# Fitting a minibinder to a DUF2493 protein

A tryptophan sits on a helix of our target, a DUF2493 domain-containing protein from Alicyclobacillus, with a phenylalanine beside it and a loop just beyond. We followed a 74-residue minibinder through mutations at and around this site. The structures were computed, and every effect on binding comes from a calculation rather than an experiment.

Target sequence (possibly one domain of the protein): MNIAIVGSRNYPNQDDIFWYINSLPIEDVVVSGGARGVDSYAETFARQRGMTVKVFHADWDKYGKSAGYRRNVDIVNYADKVVAFWDGKSKGTKHTIDIARKCGKPVDIYKPNGGDLHD

Starting binder: QLLYFLPKNEEEWEKLFKRLESFVKSPKAARYLYMVLAKEVDEKYKNGEISRDEYKEIRRALLKVIKKLVKRLQ

The two are predicted to dock like this:
């Protein structure tokens, strides 16, 4: 499966991303937007594991302010599933979640809890 | 190859880690051991030695047991 990993630039819990990446079958493809934070950690952990990584970069030179939006559409179109590590505030992450839902793609959302993963 | 027998469930992984506990004294060491064992499981799957369903259960069990160990060592 093509698994898009998206998230807030300042998401605090890197270990959440590490263990999520390690829960995937080795043949899954990690799809990323090339941003700092969640994207960068997901790329690093997937590559350490020997997984295929597909990165969609925003073309700021060609599209200016709309480049991030266009990249998020490309990510969702390529992905079978979207997994968001989201602080509840990041507008870029919300945008990708909204696109995925409109396209009928499954979305899982993980929020920071200061390392607390139980209720 | 670190494994004579491939642990197939949580109980078998727990037995393995119990035998290794004197060598694994930090969360960092536990994470490193996990990465070595996980790679061996991935290779057995890629080599056709185990089915995809077996692979997924073995990996799930490994992940669950190692996360408990890491938490205990913190």
């Amino acid at each position: 499966m093509n698994i898009a990993i998206v998230g807030s630039r300042n998401y605090p819990n890197q270990d959440d991303i590490f263990w999520y990446i390690n829960s995937l079958p080795i043949e899954d493809v990690v799809v990323s937007g090339g941003a700092r934070g969640v994207d960068s950690y997901a790329e690093t952990f997937a590559r350490q594991r020997g997984m295929t990584v597909k990165v969609f970069h925003a073309d700021w030179d060609k599209y200016g302010k709309s480049a991030g939006y266009r990249r998020n559409v490309d990510i969702v179109n390529y992905a079978d599933k979207v997994v968001a590590f989201w602080d509840g505030k990041s507008k870029g992450t919300k945008h990708t979640i909204d696109i995925a839902r409109k396209c009928g793609k499954p979305v899982d959302i993980y929020k920071p809890n200061g390392g607390d993963l139980h209720d | 190859q670190l494994l004579y027998f491939l642990p197939k469930n949580e109980e078998e992984w727990e037995k393995l880690f119990k035998r290794l506990e004197s060598f694994v004294k930090s969360p960092k060491a536990a994470r490193y051991l996990y990465m070595v064992l996980a790679k061996e499981v991935d290779e057995k799957y890629k080599n056709g030695e185990i089915s995809r369903d077996e692979y997924k259960e073995i990996r799930r069990a490994l992940l669950k047991v190692i996360k408990k160990l890491v938490k205990r060592l913190q």

The target's tryptophan, W19, shares its helix with D15, F18, N22 and S23. The loop carries P25, I26 and E27, and another helix supplies Q48 and R49. The binder faced them with its helices 2 and 3. Every mutation below was made in the binder, on the best design so far.

## 1. Y55N/K67I

On helix 3, Y55 lay against the target's P25 and I26, hydrogen-bonding to the I26 backbone and to R49, while K67 rested on W19. Against the starting design, predicted binding gave a large advantage to the original, which we kept. No reliable complex emerged. Asparagine probably lacked tyrosine's reach, though either mutation could have been responsible.

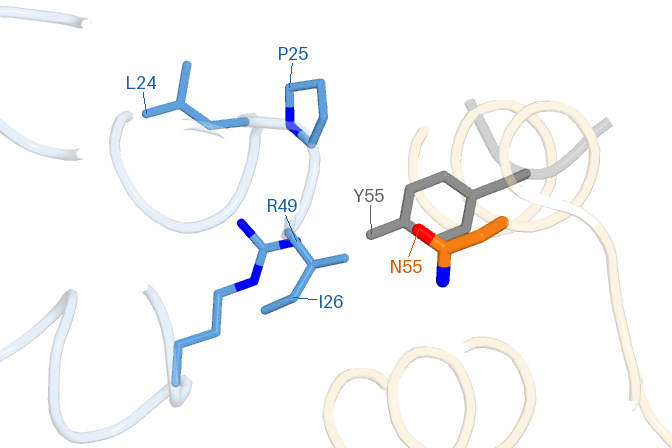
Y55N near L24, P25, I26 and R49, with the old side chain gray, the new one orange and the target's residues blue. These views use one predicted model apiece and draw its polar contacts as dashes; the text goes by what most predictions agree on, which may be fewer bonds.

## 2. L63Q

L63, on helix 3, touched the target's W19 and S23. With glutamine there, the binder was predicted to outbind the starting design by a wide margin, and it became the best design so far. Q63 kept those contacts and added hydrogen bonds to the backbone of both residues, although the binder's Y34 lost its bond to N22. An amide plausibly suited a spot offering polar backbone beside an aromatic ring.

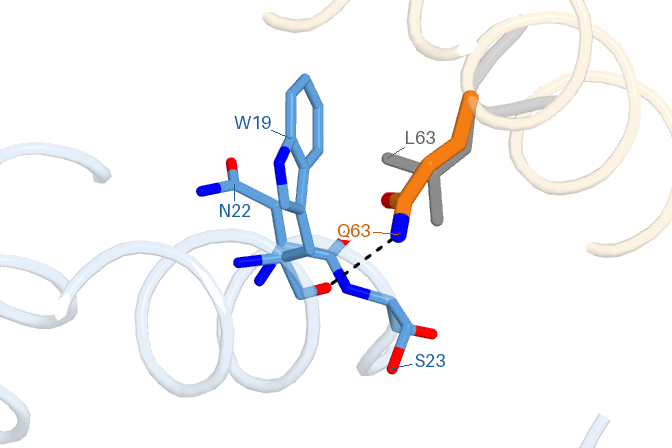
L63Q with the target's W19, N22 and S23.

## 3. Y55R

Y55 now leaned on the target's P25, still bonded to R49 and the I26 backbone. Changing it to arginine sharply decreased predicted affinity, and we dropped the mutant. The model could not place it convincingly. Losing the ring, and bringing a positive charge toward R49, may both have hurt.

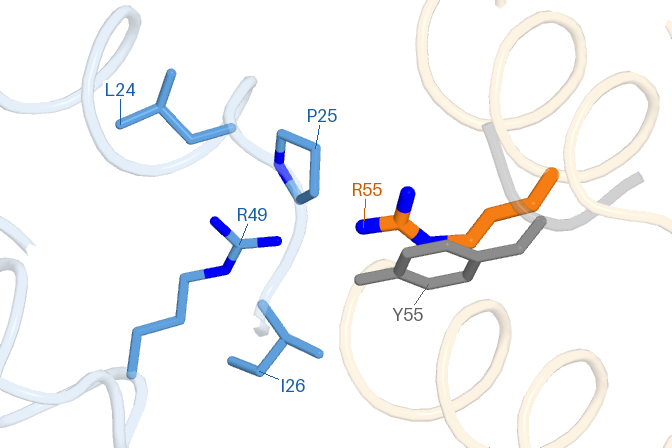
Y55R with the target's L24, P25, I26 and R49.

## 4. Y34F/I66A

Y34, on helix 2, covered the target's F18, W19 and N22, and I66, on helix 3, met W19. Once both mutations were made, the binder was expected to grip more tightly than the best design so far, so both were carried forward.

F34 kept the same partners, shedding a hydroxyl that no longer bonded to N22. A66 only grazed W19, but the binder's V70 now reached that ring and Q63 settled against N22. Trimming may have allowed a closer fit, though neither mutation was tried alone.

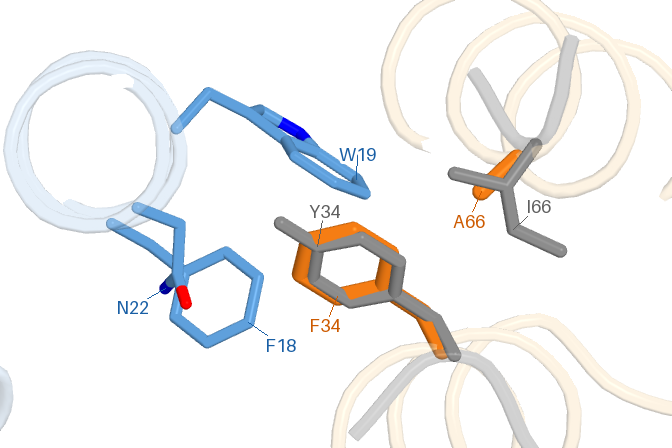
Y34F/I66A with the target's F18, W19 and N22.

## 5. K46L

K46, on helix 2, rested against the target's I26. Swapping in leucine left predicted affinity essentially unchanged, and lysine stayed. L46 touched I26 too, suggesting that lysine's carbon chain already supplied what this contact needed.

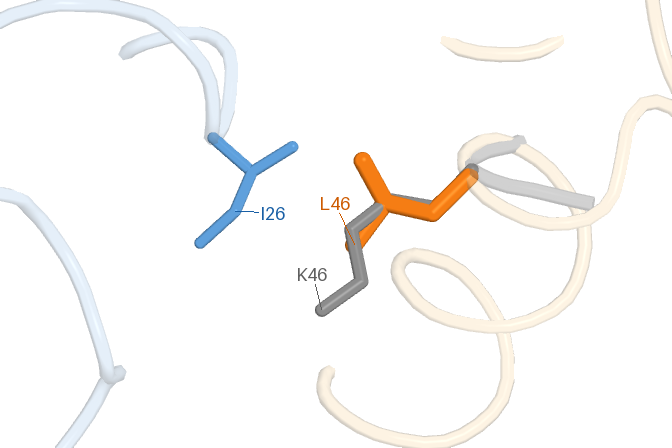
K46L with the target's I26.

## 6. F23L/K44R/Q63E/K68R

Of these binder residues, only Q63 steadily engaged the target, at W19, N22 and S23. The modelled comparison went heavily to the best design so far, which stood.

E63 hardly reached those partners, and the binder's D42, K46 and Y55 lost packing against the target's loop. Charged glutamate cannot donate hydrogen bonds to backbone carbonyls as glutamine can, making it the likeliest culprit of the four.

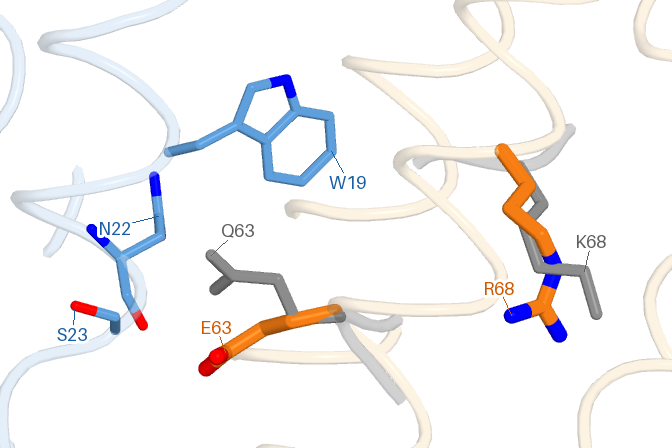
Q63E and K68R, shown with the target's W19, N22 and S23.

## 7. Y45H/R59E/Q63L/K67I

Y45 touched the target's I26 and hydrogen-bonded to E27, while R59 bonded to the N22 backbone, close to the like-charged R49. Q63 and K67 both met W19. With these mutations included, the binder was predicted to fall far short of the best design so far, and we set it aside. No trustworthy binding arrangement appeared. Returning to leucine at 63 undid an earlier gain, but the other mutations may have contributed.

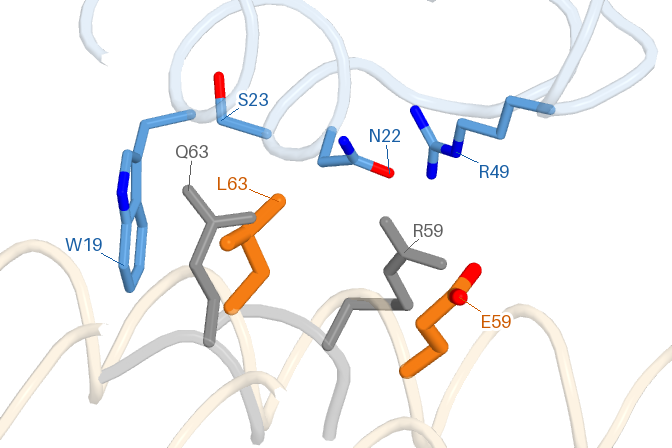
Q63L and R59E with the target's W19, N22, S23 and R49.

## 8. F34L/K46E

F34 spanned the target's F18, W19 and N22, and K46 touched I26. Together these changes decreased computed affinity, so neither was kept. E46 still met I26, but L34 no longer reached N22. The smaller side chain probably covered the helix less well, although the charge reversal at 46 could also have mattered.

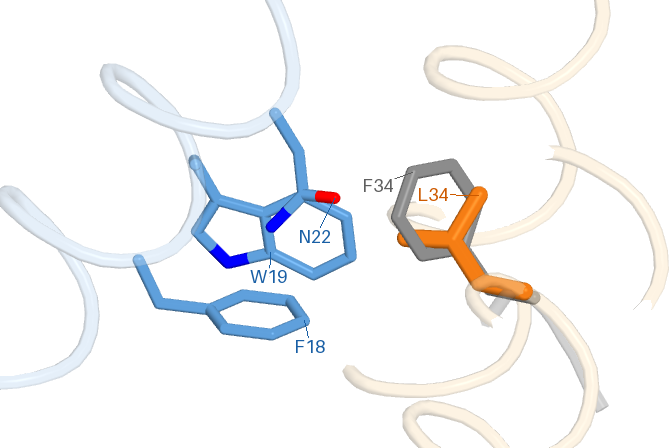
F34L with the target's F18, W19 and N22.

## 9. R31F

R31, on helix 2, formed a salt bridge with the target's D15 and lay against F18. With phenylalanine in its place, the binder was expected to hold on far more loosely, and the mutant was discarded.

The whole binder shifted. F31 landed on W19, and the binder's Y32 and M35 found new contacts, but F34 lost F18, W19 and N22. The salt bridge had probably helped keep the helices in register.

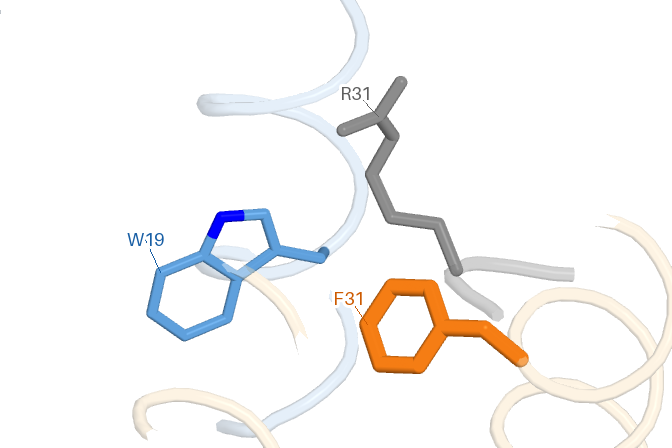
R31F with the target's W19, the old binder laid onto the new pose.

## 10. Q63M/V70M

Q63 bonded to the backbone of the target's W19 and S23, and V70, farther along helix 3, touched W19. These methionines kept predicted affinity about level, so we stayed with the best design so far.

M63 packed against W19, N22 and S23 without the hydrogen bonds, M70 met W19, and the binder's R59 gained a bond to N22. These contacts may have compensated, so glutamine's bonds did not look indispensable.

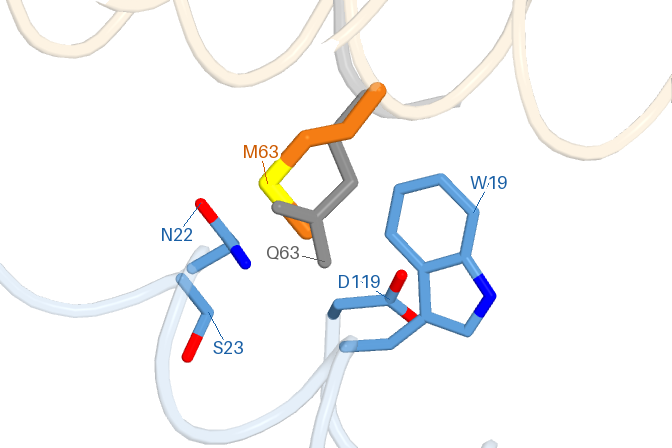
Q63M with the target's W19, N22, S23 and D119.

## 11. M35K/R59K/A66V/Q74R

M35 touched the target's F18, and R59 bonded to the N22 backbone. A66 just brushed W19, as the terminal Q74 did D15. In predicted binding, the advantage went to the best design so far, and we kept it.

K35, K59 and R74 preserved their predecessors' contacts. V66 pressed on W19 and the binder's R52 reached P25, but V70 lost W19 and Q63 lost N22. This mirrored mutant 4, hinting that bulk at 66 held neighboring residues away.

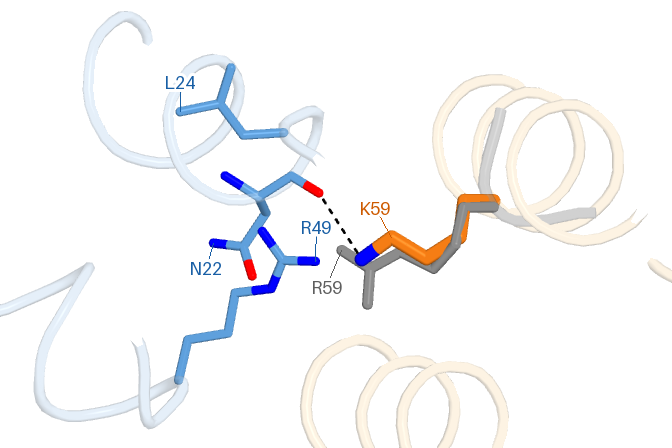
R59K with the target's N22, L24 and R49.

## 12. F34E/Y55G/K67V/V70K

F34, K67 and V70 all touched the target's W19, while Y55 engaged the loop and R49. Carrying these mutations, the binder was predicted to badly underperform the best design so far, and it went no further. Its position on the target was uncertain. Removing both rings and putting new charges near W19 probably cost too much packing.

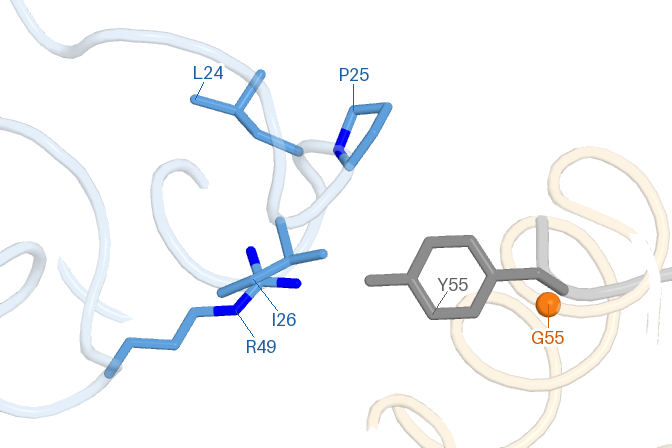
Y55G with the target's L24, P25, I26 and R49, the mutant laid onto the earlier design's pose.

## 13. F34M/M35L

These helix 2 neighbors shared the target's F18, with F34 also covering W19 and N22. The double change reduced modelled affinity and was not retained. M34 kept every partner, and L35 added Q48 to F18, so the contacts alone did not explain the loss. A flat ring may simply have fitted position 34 better than a flexible chain.

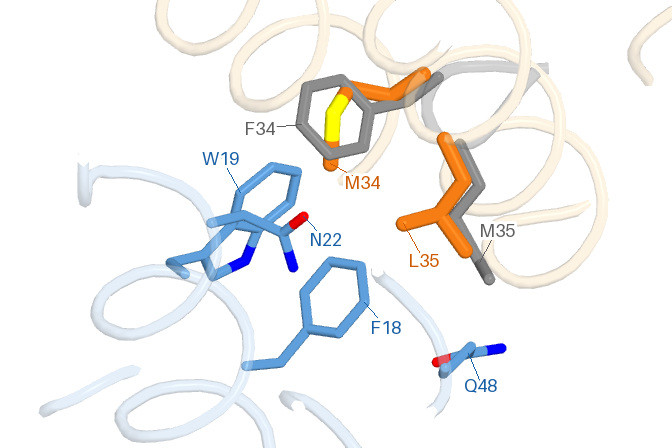
F34M/M35L with the target's F18, W19, N22 and Q48.

## 14. K25R

The binder's K25 sat in a loop with no lasting target contact. Once it became arginine, the expected grip was about as tight as before, and we kept lysine. R25 also stayed clear of the target, as might be expected of a conservative swap outside the interface.

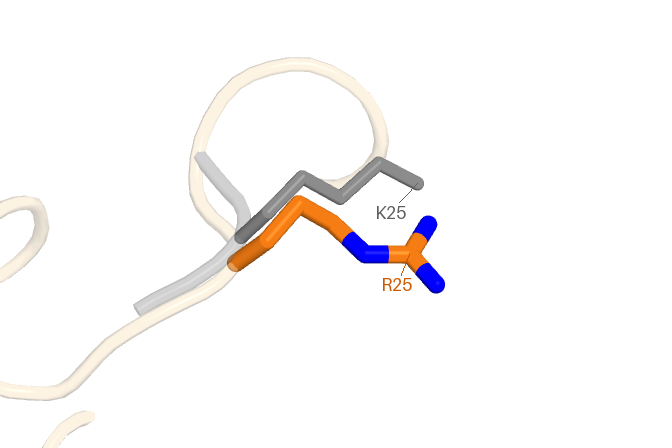
K25R, with no target residue near enough to draw.

## 15. F34I/Y45R/R59K/K67R

F34 and K67 touched the target's W19, Y45 met I26 and E27, and R59 bonded to the N22 backbone. This combination greatly lowered predicted affinity, and we left it behind. The model found no dependable placement. Replacing the rings at 34 and 45 seemed more disruptive than exchanging lysine and arginine, but the effects could not be separated.

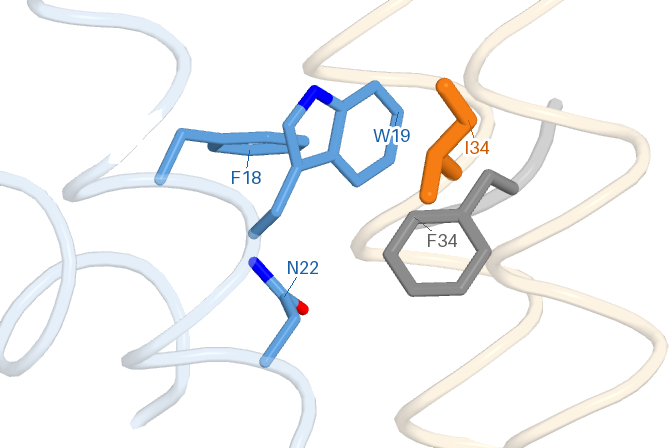
F34I with the target's F18, W19 and N22.

## 16. S22G/K28D/Y32L/K56L

These binder residues lay across all three helices, and none had a steady target contact. The computed comparison favored the mutant, which became the best design so far.

L56 now packed against the target's P25, and its neighbor Y55 regained I26. G22, D28 and L32 stayed off the target. Leucine against proline's nonpolar ring was a plausible source of the gain, though the other mutations may have helped indirectly.

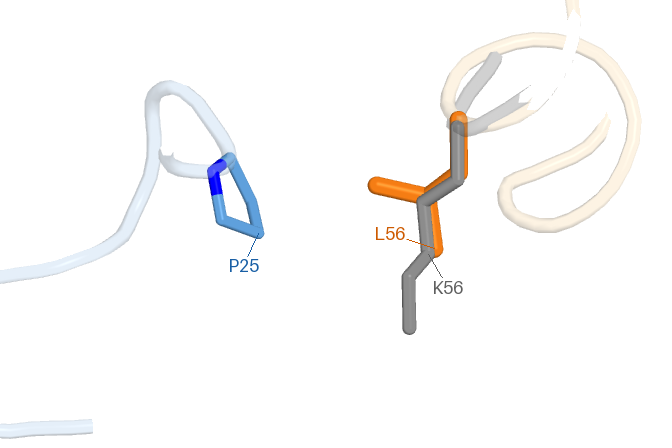
K56L with the target's P25.

## 17. Y55R/A66E

Y55 lay against the target's P25 and I26 and bonded to R49, while A66 now touched W19. With both mutations, the binder was predicted to trail the best design so far by a long way, and neither was adopted. No convincing complex formed in the model. Y55R had done similar damage alone, so the effect of glutamate at 66 remained unknown.

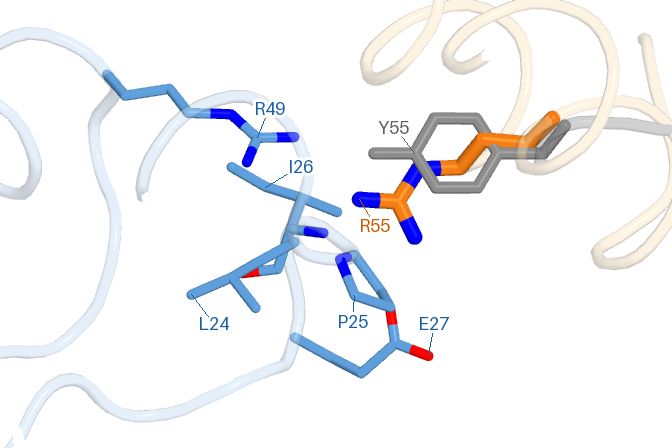
Y55R with the target's L24, P25, I26, E27 and R49, the mutant laid onto the earlier design's pose.

## 18. M35K

M35 now touched the target's Q48 as well as F18. Changing it to lysine did not appreciably alter predicted affinity, and methionine stayed. K35 kept F18 but lost Q48, suggesting that the latter contact mattered little and that M35K was not the main problem in mutant 11.

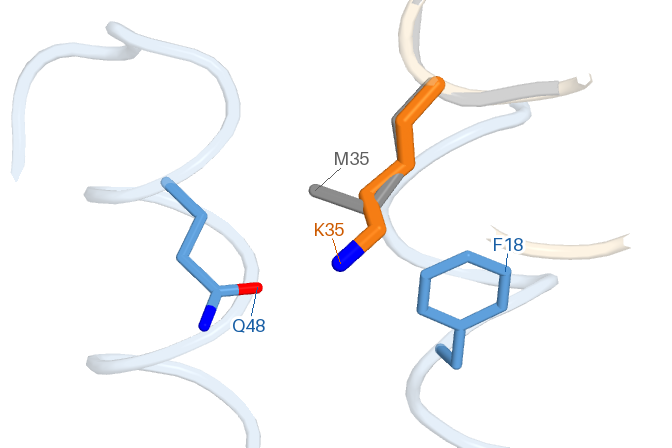
M35K with the target's F18 and Q48.

## 19. R31E/D42E

Both helix 2 residues made salt bridges, R31 with the target's D15 and D42 with R49. Once they were mutated, the binder was expected to grip far more loosely, so both were rejected.

E42 retained its bridge and its contact with I26. E31 still touched F18 but put a negative charge beside D15, while the binder's M35 lost Q48 and Y55 lost P25. R59 gained a bond to N22, but repulsion at D15 probably dominated.

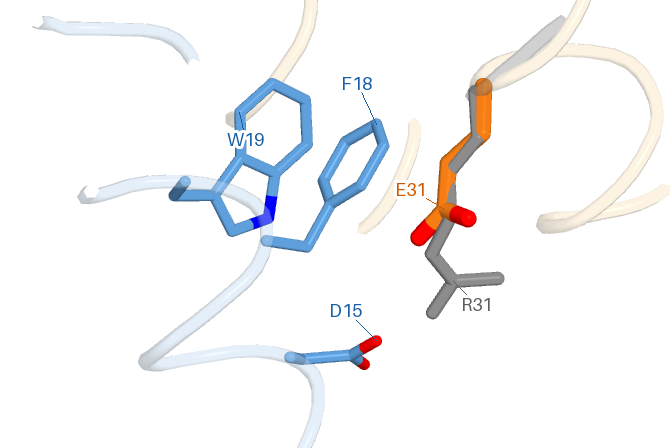
R31E with the target's D15, F18 and W19.

## What this target wants

The best design overall was mutant 16, combining L63Q, Y34F/I66A and S22G/K28D/Y32L/K56L. Its interface was confidently modelled, and its predicted binding far exceeded the start's.

Final binder: QLLYFLPKNEEEWEKLFKRLEGFVKSPDAARLLFMVLAKEVDEKYKNGEISRDEYLEIRRALQKVAKKLVKRLQ

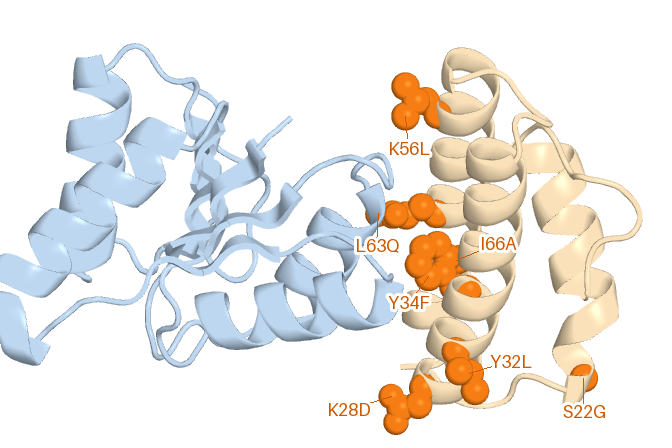
The final complex, with the target pale blue, the binder pale orange and side chains that differ from the start as orange spheres.

Along the target's helix, the predictions favored arginine at binder position 31 to pair with D15, and phenylalanine at 34 across F18, W19 and N22. Position 63 suited glutamine, which could both pack and bond to backbone, although methionine was tolerated alongside V70M. A small residue at 66 seemed to leave room for V70 to join K67 on W19.

At the target's loop, they favored tyrosine at binder position 55, probably helped by leucine at 56 against P25. The binder also kept D42 paired with R49, Y45 and R52 with E27, and R59 with the N22 backbone, though none was tested alone. Positions 35 and 46 accepted more than one side chain with a nonpolar stretch.

The predictions argued against replacing Y55, giving up the ring at 34 or losing the positive charge at 31. Acidic residues at 31 and 63 also looked worth avoiding, though that evidence, like the evidence at 34, came from combined mutations.